Interviewer: The target is the DnaD N-terminal domain-containing protein from Spiroplasma.

Target sequence: MLNSLFNKGSINKWRFLLNHYKLINLSEEQLVLIMLIMNCSSSDKRFITPLEIATHSNFTEEKAKTMLDQLKQQGFINIKMKKSGLEMDLSPIFDKIIIIIENNQMNVERKFLYQQINNILAKPLTDDNKKTLNKYLDREISDFQLTLIINNHQNNKITFHELVKYIDAYINNKPKSLTKYNWLTD

Starting nanobody: QVQLQESGGGLVQPGGSLRLSCAASGRLPSRFEMSWFRQAPGKEREFVATALYSGDWTFYADSVQGRFTVSRDNAKNTVYLQMNSLKPEDTAVYYCAIVDAEYFGGGYDYWGQGTQVTVSS

Predicted complex (target, then binder):
Amino acid sequence: MLNSLFNKGSINKWRFLLNHYKLINLSEEQLVLIMLIMNCSSSDKRFITPLEIATHSNFTEEKAKTMLDQLKQQGFINIKMKKSGLEMDLSPIFDKIIIIIENNQMNVERKFLYQQINNILAKPLTDDNKKTLNKYLDREISDFQLTLIINNHQNNKITFHELVKYIDAYINNKPKSLTKYNWLTD
Amino acid sequence: QVQLQESGGGLVQPGGSLRLSCAASGRLPSRFEMSWFRQAPGKEREFVATALYSGDWTFYADSVQGRFTVSRDNAKNTVYLQMNSLKPEDTAVYYCAIVDAEYFGGGYDYWGQGTQVTVSS
């Protein structure tokens, strides 16, 4: 998982943030503020005040405070209450980016599956057809199970309605417990 | 060189209120942050509340949120802790601590001797 690689130092957090901050709609000013917090933080210093931000930047103390309030309200920064005092937690920024990147990778994999389906359909999948398929793939069948259904029909062009009937027949006849657990992350 | 004097502790019934004060004197930084901590018998000292020098940012431990209010008077170098709706779990020695504002988040330079707060029936 990308988050584990960050924590082990395998991925440069500065470059990662610079390359991906647009995915969560951070402004350039917000990016600079976050990088300043990262640069001023250490194992022994876990909360960075607006005063310290202003000391190391062209932001005024008031501007830095306003931006921190906004980032907290947006859920990008948490303030954690430790027994030793306050800590700033920037993990939500990285977690939100990682979730988007991983979801995009899943979407690429589904596009490849849609190409395989188009090879057996009389007409290519429409956007509405893809929405219907995604509902099945989100809850009821795996990509592998759908590939098995596709493979059973490679010799004939079928309609999307017929494909849905085959999916429904598979769901009604499959073993109930075995496949769902095996396909989540193994 | 820096002296911290807590006051306002005492014995109070559950649901009661107390107001703690901590006055700082001596060779103080031009800007410093003041925080409240507490230590119950047999437990580690824990953060309670802080009001940052700017006066707009206050932070509270989850266990006291909504019941305690921290404030400061920069002219008097004094931080206050208004404690309402007190519970037996709030029984502890309450300490104030200060640090130069540029080093806030890393630790505290000076600690008071503490004031006892006891909440019992």
């Amino acid at each position: 998982m990308l988050n584990s690689l960050f924590n082990k130092g395998s991925i440069n957090k500065w470059r990662f943030l610079l390359n991906h901050y647009k995915l969560i709609n951070l402004s350039e000013e917000q990016l600079v503020l976050i990088m300043l917090i990262m640069n001023c933080s250490s194992s022994d210093k876990r909360f960075i005040t607006p005063l310290e931000i202003a000391t190391h930047s062209n932001f005024t103390e008031e501007k830095a405070k306003t931006m921190l309030d906004q980032l907290k309200q947006q859920g990008f920064i948490n303030i954690k209450m430790k027994k030793s005092g306050l800590e700033m937690d920037l993990s939500p920024i990285f977690d939100k980016i990682i979730i988007i990147i991983e979801n995009n990778q899943m979407n690429v994999e589904r596009k490849f599956l849609y190409q395989q389906i188009n090879n057996i359909l009389a007409k290519p999948l429409t956007d509405d057809n893809k929405k219907t398929l995604n509902k099945y793939l989100d809850r009821e069948i795996s990509d592998f199970q759908l590939t098995l259904i596709i493979n059973n029909h490679q010799n004939n062009k079928i309609t999307f309605h017929e494909l849905v009937k085959y999916i429904d027949a598979y769901i009604n006849n499959k073993p109930k417990s075995l496949t769902k657990y095996n396909w989540l992350t193994d | 060189q820096v002296q911290l004097q807590e006051s306002g502790g005492g014995l109070v019934q559950p649901g009661g209120s107390l107001r703690l004060s901590c006055a700082a004197s001596g060779r103080l930084p031009s800007r410093f942050e003041m925080s409240w901590f507490r230590q119950a018998p047999g437990k580690e000292r824990e953060f309670v509340a802080t009001a940052l020098y700017s006066g707009d940012w206050t932070f509270y431990a989850d266990s006291v949120q909504g019941r305690f209010t921290v404030s400061r008077d920069n002219a008097k170098n004094t931080v206050y802790l208004q404690m309402n709706s007190l519970k037996p779990e709030d029984t502890a020695v309450y300490y104030c601590a200060i640090v130069d504002a540029e080093y806030f988040g890393g630790g505290y330079d000076y600690w008071g001797q503490g004031t006892q707060v006891t909440v019992s029936s």

Designer: All structures and outcomes here are computed predictions, not measurements, and real binding may differ.

Interviewer: What do Glu102Gly, Tyr103Phe and Gly105Ser do in the binder's CDR3 loop?

Designer: Predicted affinity falls, so the starting design remains the baseline. Originally, Glu102 makes a backbone hydrogen bond with target Lys45, Tyr103 grazes that lysine, and Gly105 bonds backbone to backbone with target Arg46. The variant cannot be placed reliably, so its contacts are unknown.

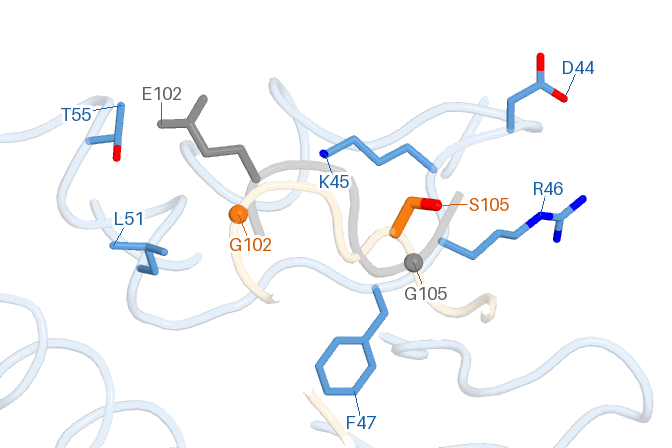
Gly105Ser and Glu102Gly near target Lys45 and Arg46, with old side chains gray, new ones orange and target residues blue. Here and below, any dashes link polar atoms that lie close in one sampled model; a bond that most other predictions lack is treated as absent in the text.

Interviewer: How about Arg31Gly in CDR1, Tyr53Ser in CDR2 and Phe104Tyr in CDR3?

Designer: They are predicted to strengthen binding, and this design becomes the baseline. Position 31 gives up a salt bridge with target Glu61, while Ser53 gains a hydrogen bond to that glutamate, where tyrosine had no stable contact. The binder shifts, and position 104 leaves target Phe47, Thr49 and Leu86 to lie against Leu36, Cys40, Ile48, Glu52 and His56, hydrogen bonding to the Leu36 backbone. Binder Glu33 also settles against target Thr49 and Leu51. These gains seem to outweigh hydrogen bonds lost elsewhere, but no single swap can take the credit.

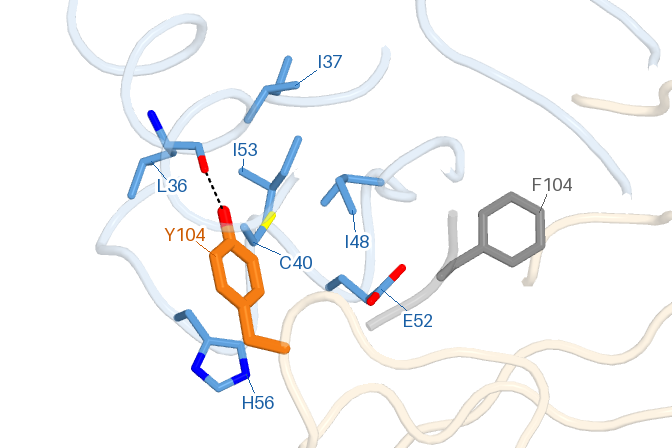
Phe104Tyr among target Leu36, Cys40, Ile48, Glu52 and His56.

Interviewer: What follows from Ser54Gly with Gly105Asn?

Designer: Predicted affinity is lower. Ser54 has a backbone hydrogen bond with target Glu61, and Gly105 has one with target Glu52. Both disappear as the binder shifts, and Asn105 only brushes target Asp44 and Lys45. New hydrogen bonds elsewhere apparently do not compensate.

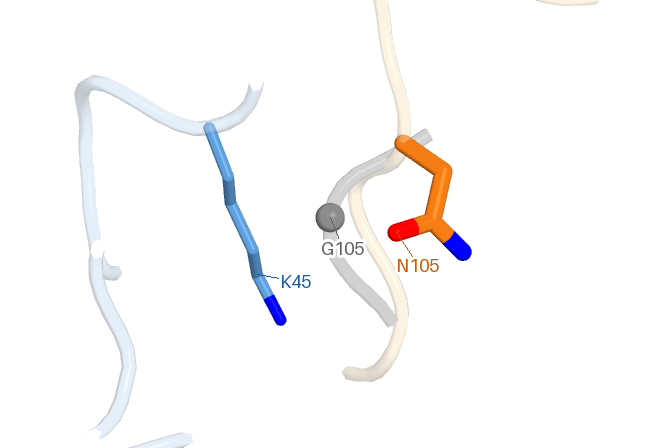
Gly105Asn beside target Lys45.

Interviewer: And Ser53Leu with Phe59Leu, both in CDR2?

Designer: The pair is predicted to destabilize the complex greatly. In the baseline, Ser53 bonds to target Glu61 and Phe59 rests on target Ile79 and Leu86. No dependable arrangement emerges for the variant. Leucine has no hydroxyl to offer a carboxylate and less surface than phenylalanine, so either swap could contribute.

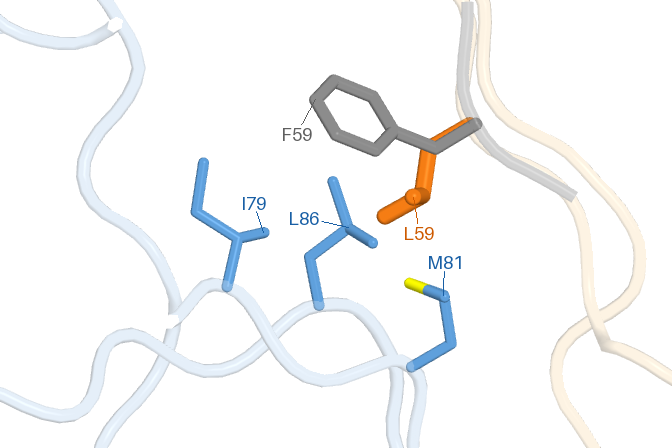
Phe59Leu with target Ile79, Met81 and Leu86.

Interviewer: Suppose that loop takes Leu52Arg, Ser54Ala and Trp57Glu.

Designer: Predicted affinity falls sharply. Leu52 skims target Phe47, Thr49 and Pro50, Ser54 bonds to target Glu61, and Trp57 spreads across target Phe47, Pro50, Lys65, Leu68 and Asp69. New charges beside this partly nonpolar surface may be costly, though without a trustworthy placement that is a guess.

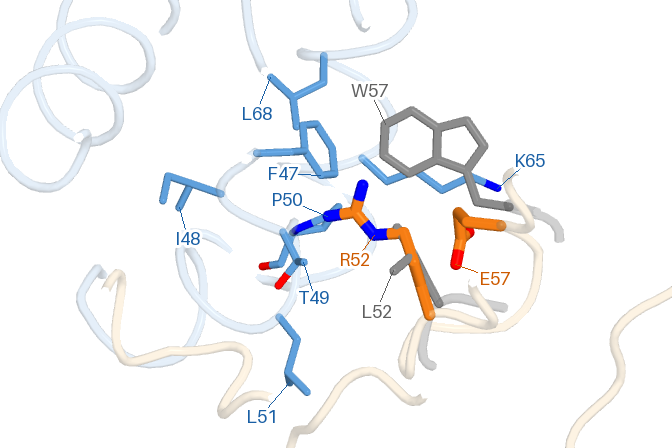
Trp57Glu and Leu52Arg near target Phe47, Pro50, Lys65 and Leu68.

Interviewer: What if Ser53Val accompanies Phe59Leu?

Designer: Predicted affinity is again far lower than the baseline's. Valine's side chain cannot reproduce serine's bond to target Glu61, and the ring lying on target Ile79 and Leu86 is gone. The binder's position is uncertain, and the two effects cannot be separated.

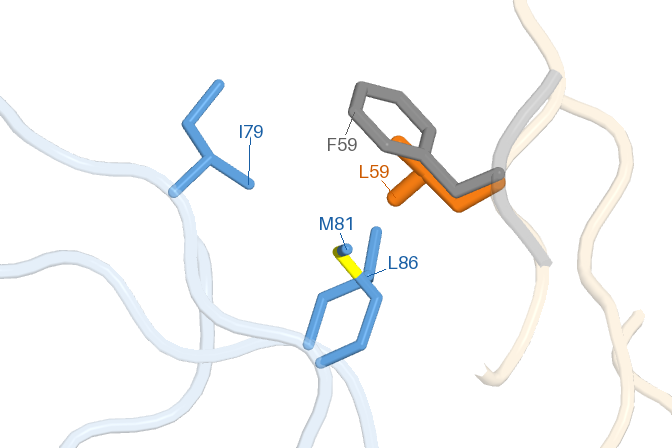
Phe59Leu beside target Ile79, Met81 and Leu86.

Interviewer: How do Phe32Tyr in CDR1 and Tyr108Arg in CDR3 fare?

Designer: They are predicted to weaken binding severely. Phe32 only grazes target Leu51, and Tyr108 lightly meets target Arg46, Ser84, Gly85 and Leu86. Such faint contacts do not explain the loss, and the variant has no reliable placement. Repulsion between Arg108 and target Arg46 is one possibility.

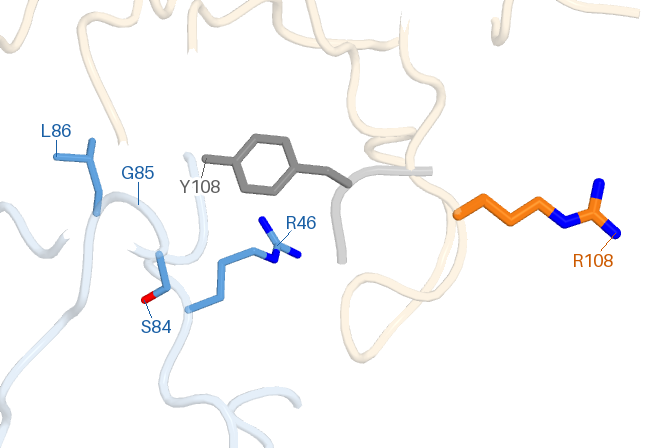
Tyr108Arg near target Arg46, Ser84, Gly85 and Leu86.

Interviewer: What about Val99Leu and Glu102Ala in CDR3?

Designer: Predicted affinity rises, and both enter the baseline. Leu99 keeps valine's contact with target Arg46 and also reaches target Glu52. Ala102 retains the backbone hydrogen bond with target His56, which needs no glutamate side chain. Longer reach at 99 or less negative charge near target Glu52 could help. In the framework, binder Phe47 trades target Leu86 for Met81.

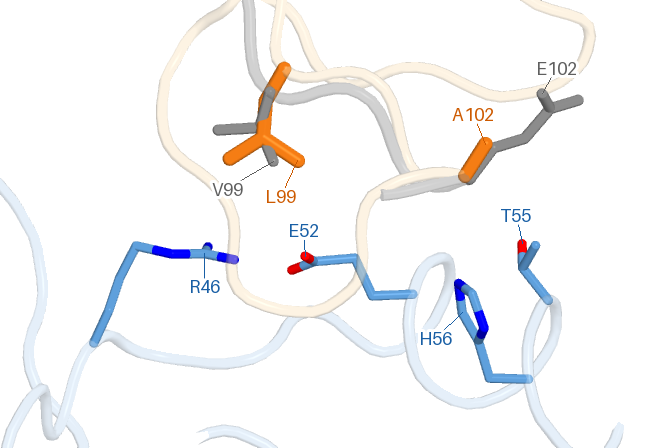
Val99Leu and Glu102Ala with target Arg46, Glu52, Thr55 and His56.

Interviewer: From there, what do Ser53Val and Gly106Ser do?

Designer: They are predicted to destabilize the complex. Val53 leans on target Leu51 instead of bonding to Glu61, and binder Ser54 loses its bond to that glutamate too. Ser106 merely brushes target Arg46, where glycine makes a backbone hydrogen bond. The added nonpolar contact seems a poor exchange.

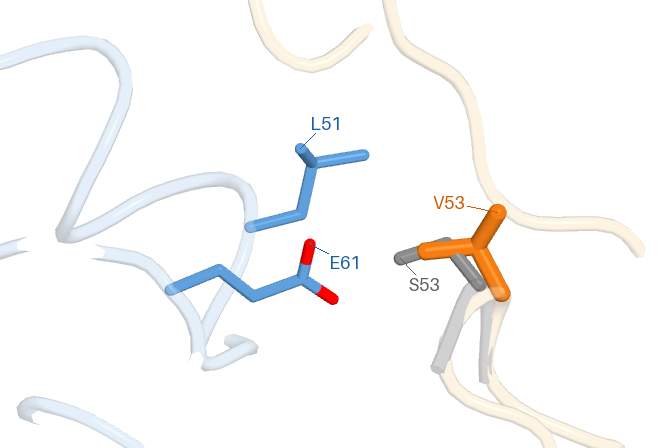
Ser53Val with target Leu51 and Glu61.

Interviewer: And Phe32His with Tyr104Ile?

Designer: Predicted affinity is about unchanged, and the baseline stays. His32 grazes target Leu51 just as phenylalanine does. Ile104 still meets target Cys40, Ile48, Glu52 and His56 but loses Leu36, hydrogen bond included. That suggests tyrosine's ring and hydroxyl are dispensable.

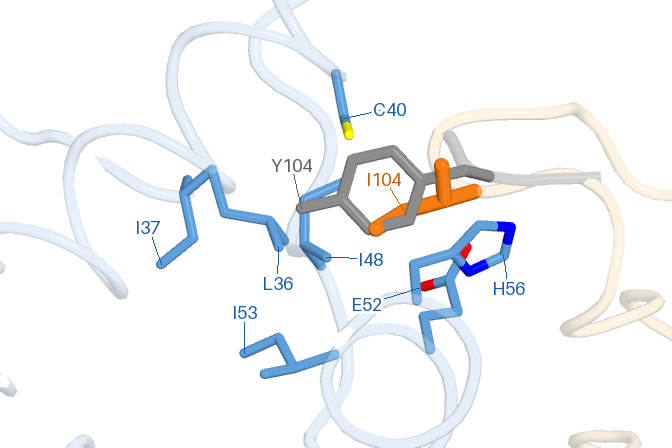
Tyr104Ile among target Leu36, Cys40, Ile48, Glu52 and His56.

Interviewer: What happens with Ser53Ile and Trp57Phe?

Designer: Predicted affinity falls steeply. Isoleucine removes the hydroxyl that bonds to target Glu61, and phenylalanine shrinks the ring system covering the target's Phe47 and Leu68 patch. No convincing complex emerges to show which matters more, though the result matches the other nonpolar replacements of Ser53.

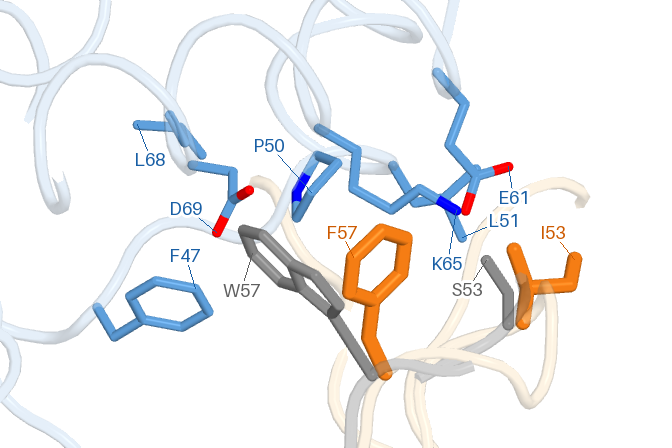
Trp57Phe and Ser53Ile near target Phe47, Glu61, Lys65 and Leu68.

Interviewer: How does CDR3 take Leu99Tyr and Gly106Gln?

Designer: This design is predicted to weaken binding. Tyr99 gains a hydrogen bond to target Glu52 but leaves Arg46, and Gln106 loses glycine's backbone bond to the same arginine. Releasing target Arg46 at both positions plausibly costs more than the new bond supplies.

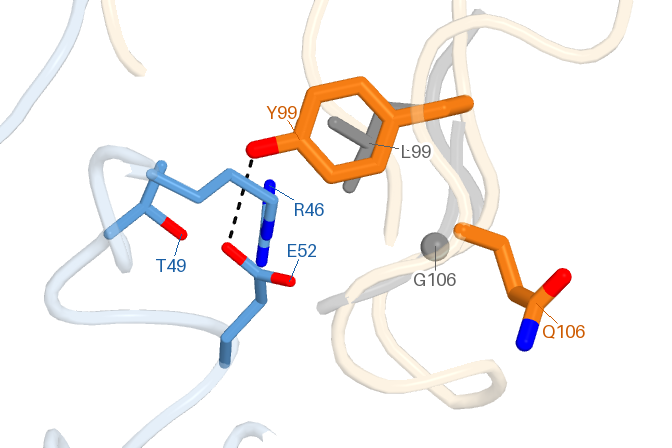
Leu99Tyr and Gly106Gln with target Arg46, Thr49 and Glu52.

Interviewer: And if Gly106Gln comes with Asp56Tyr in CDR2?

Designer: Predicted affinity is much lower. Tyrosine cannot form Asp56's salt bridge with target Lys65, and glutamine may again disturb the backbone bond with target Arg46. Both are inferences, since the variant's position is unresolved.

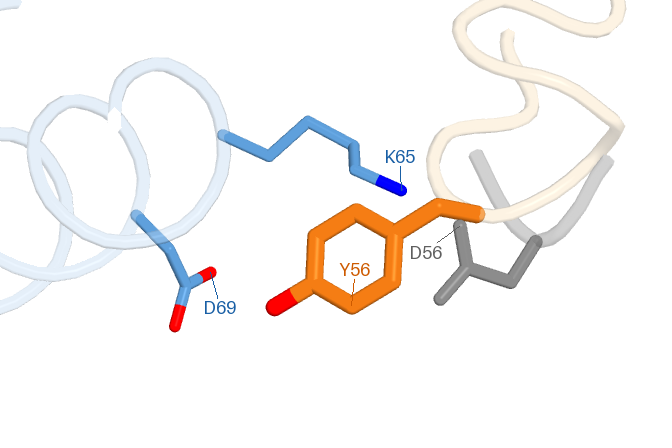
Asp56Tyr near target Lys65 and Asp69.

Interviewer: What of Phe59Leu with Gly105Lys?

Designer: Together they are predicted to destabilize the complex markedly. The binder sits differently, with Leu59 keeping target Ile79 but losing Leu86. Lys105 finds no lasting partner in place of glycine's backbone bond to target Glu52. Glycine may allow a turn or close approach that other residues hinder.

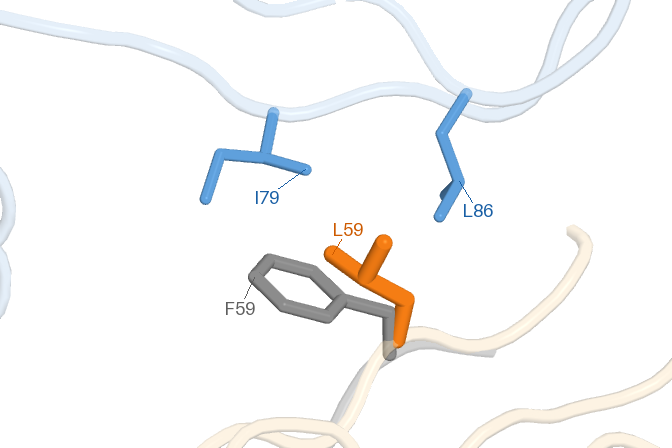
Phe59Leu with target Ile79 and Leu86.

Interviewer: How do Thr50Ile and Leu52Phe work out in CDR2?

Designer: Predicted affinity falls a long way. Light touches become firmer packing, with Ile50 on target Leu86 and Phe52 on target Phe47, Thr49, Pro50 and Leu86. However, binder Glu33 loses its hydrogen bond to target Thr49 and its packing against Thr49 and Leu51. Extra bulk in one place may pry a neighbouring loop away.

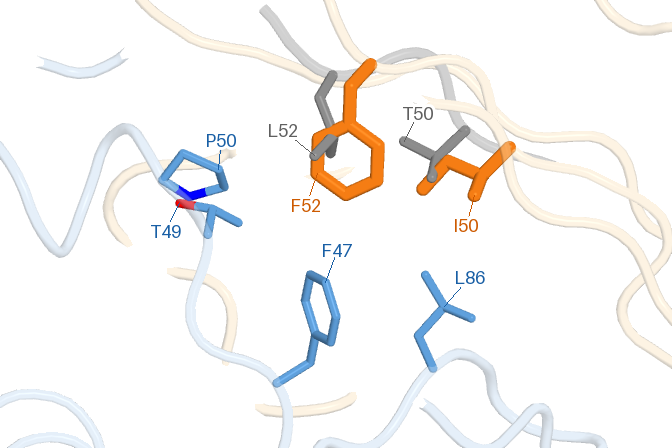
Leu52Phe and Thr50Ile with target Phe47, Thr49, Pro50 and Leu86.

Interviewer: What do Asp56Glu, Ala101Gly and Gly105Pro give?

Designer: They are predicted to weaken binding greatly. In the baseline, Asp56 pairs with target Lys65, Ala101 nestles against target Leu51 and Glu52, and Gly105 bonds to that glutamate. The variant has no credible placement. Glutamate lengthens the acidic side chain, glycine removes a packing methyl, and proline restricts the backbone and lacks its amide hydrogen, so any could matter.

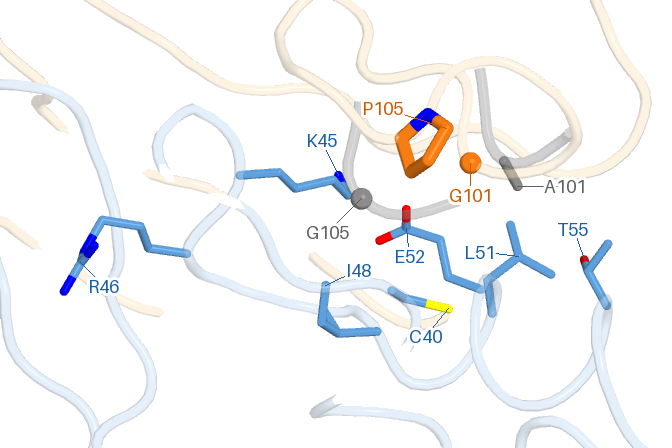
Ala101Gly and Gly105Pro near target Cys40, Arg46, Leu51 and Glu52.

Interviewer: And Trp57Asp with Tyr104Lys?

Designer: Predicted affinity is higher, making this the baseline. Asp57 gives up tryptophan's broad packing but stays against target Lys65 and forms a salt bridge with it. Of tyrosine's partners, Lys104 keeps only target His56. The new charge pair may help, but the contacts do not fully explain a gain with so much packing lost, and neither swap appears alone.

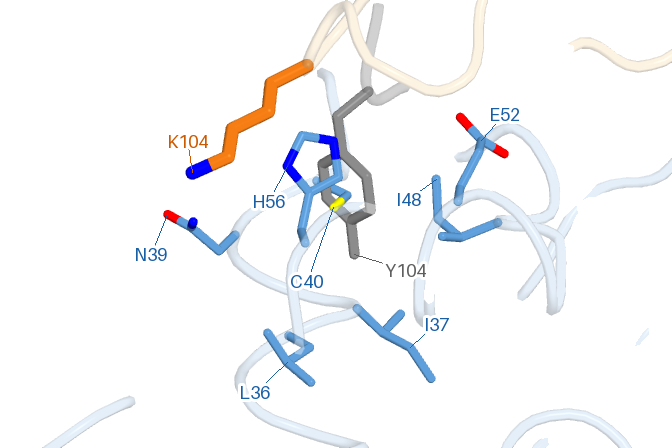
Tyr104Lys with target Leu36, Cys40, Ile48, Glu52 and His56.

Interviewer: Which design is best overall?

Designer: The one carrying Arg31Gly, Tyr53Ser, Trp57Asp, Val99Leu, Glu102Ala and Phe104Lys. Its predicted affinity is far higher than the starting design's, with moderate confidence in the modelled interface.

Final sequence: QVQLQESGGGLVQPGGSLRLSCAASGRLPSGFEMSWFRQAPGKEREFVATALSSGDDTFYADSVQGRFTVSRDNAKNTVYLQMNSLKPEDTAVYYCAILDAAYKGGGYDYWGQGTQVTVSS

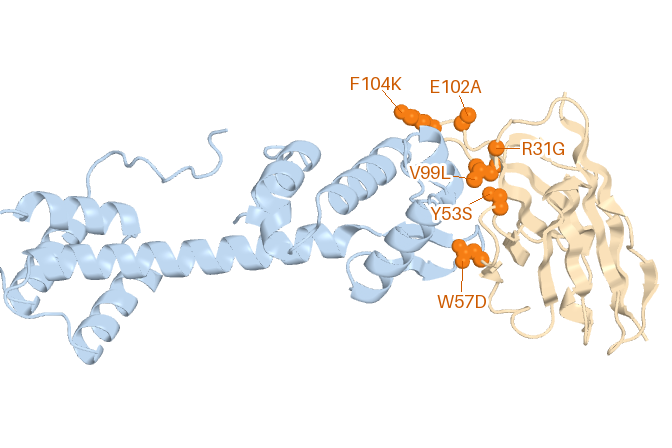
The whole final complex, with the target pale blue, the binder pale orange and side chains that differ from the start as orange spheres.

Interviewer: What does this target want from a binder?

Designer: In CDR2, the predictions favor small polar residues facing target Glu61, namely Ser53 and Ser54, an acidic partner for target Lys65, supplied here by Asp57, and aromatic Phe59 on target Leu86. In CDR3, they favor aliphatic Leu99 against target Arg46 and small Ala101 against target Leu51 and Glu52. Glycines at 105 and 106 make backbone bonds with target Cys40 and Arg46 in the final design. Position 104 is more tolerant, with tyrosine, isoleucine and lysine all reaching target His56. Binder Glu33 bonds to target Thr49, while framework Glu46 and Phe47 hold the target loop around Lys83.

The predictions disfavor designs with nonpolar residues at 53, leucine at 59, extra bulk at 50 and 52 together, or replacements for Gly105 or Gly106. Since every design combines swaps, these preferences are inferred, and those recurring across several designs are the best supported.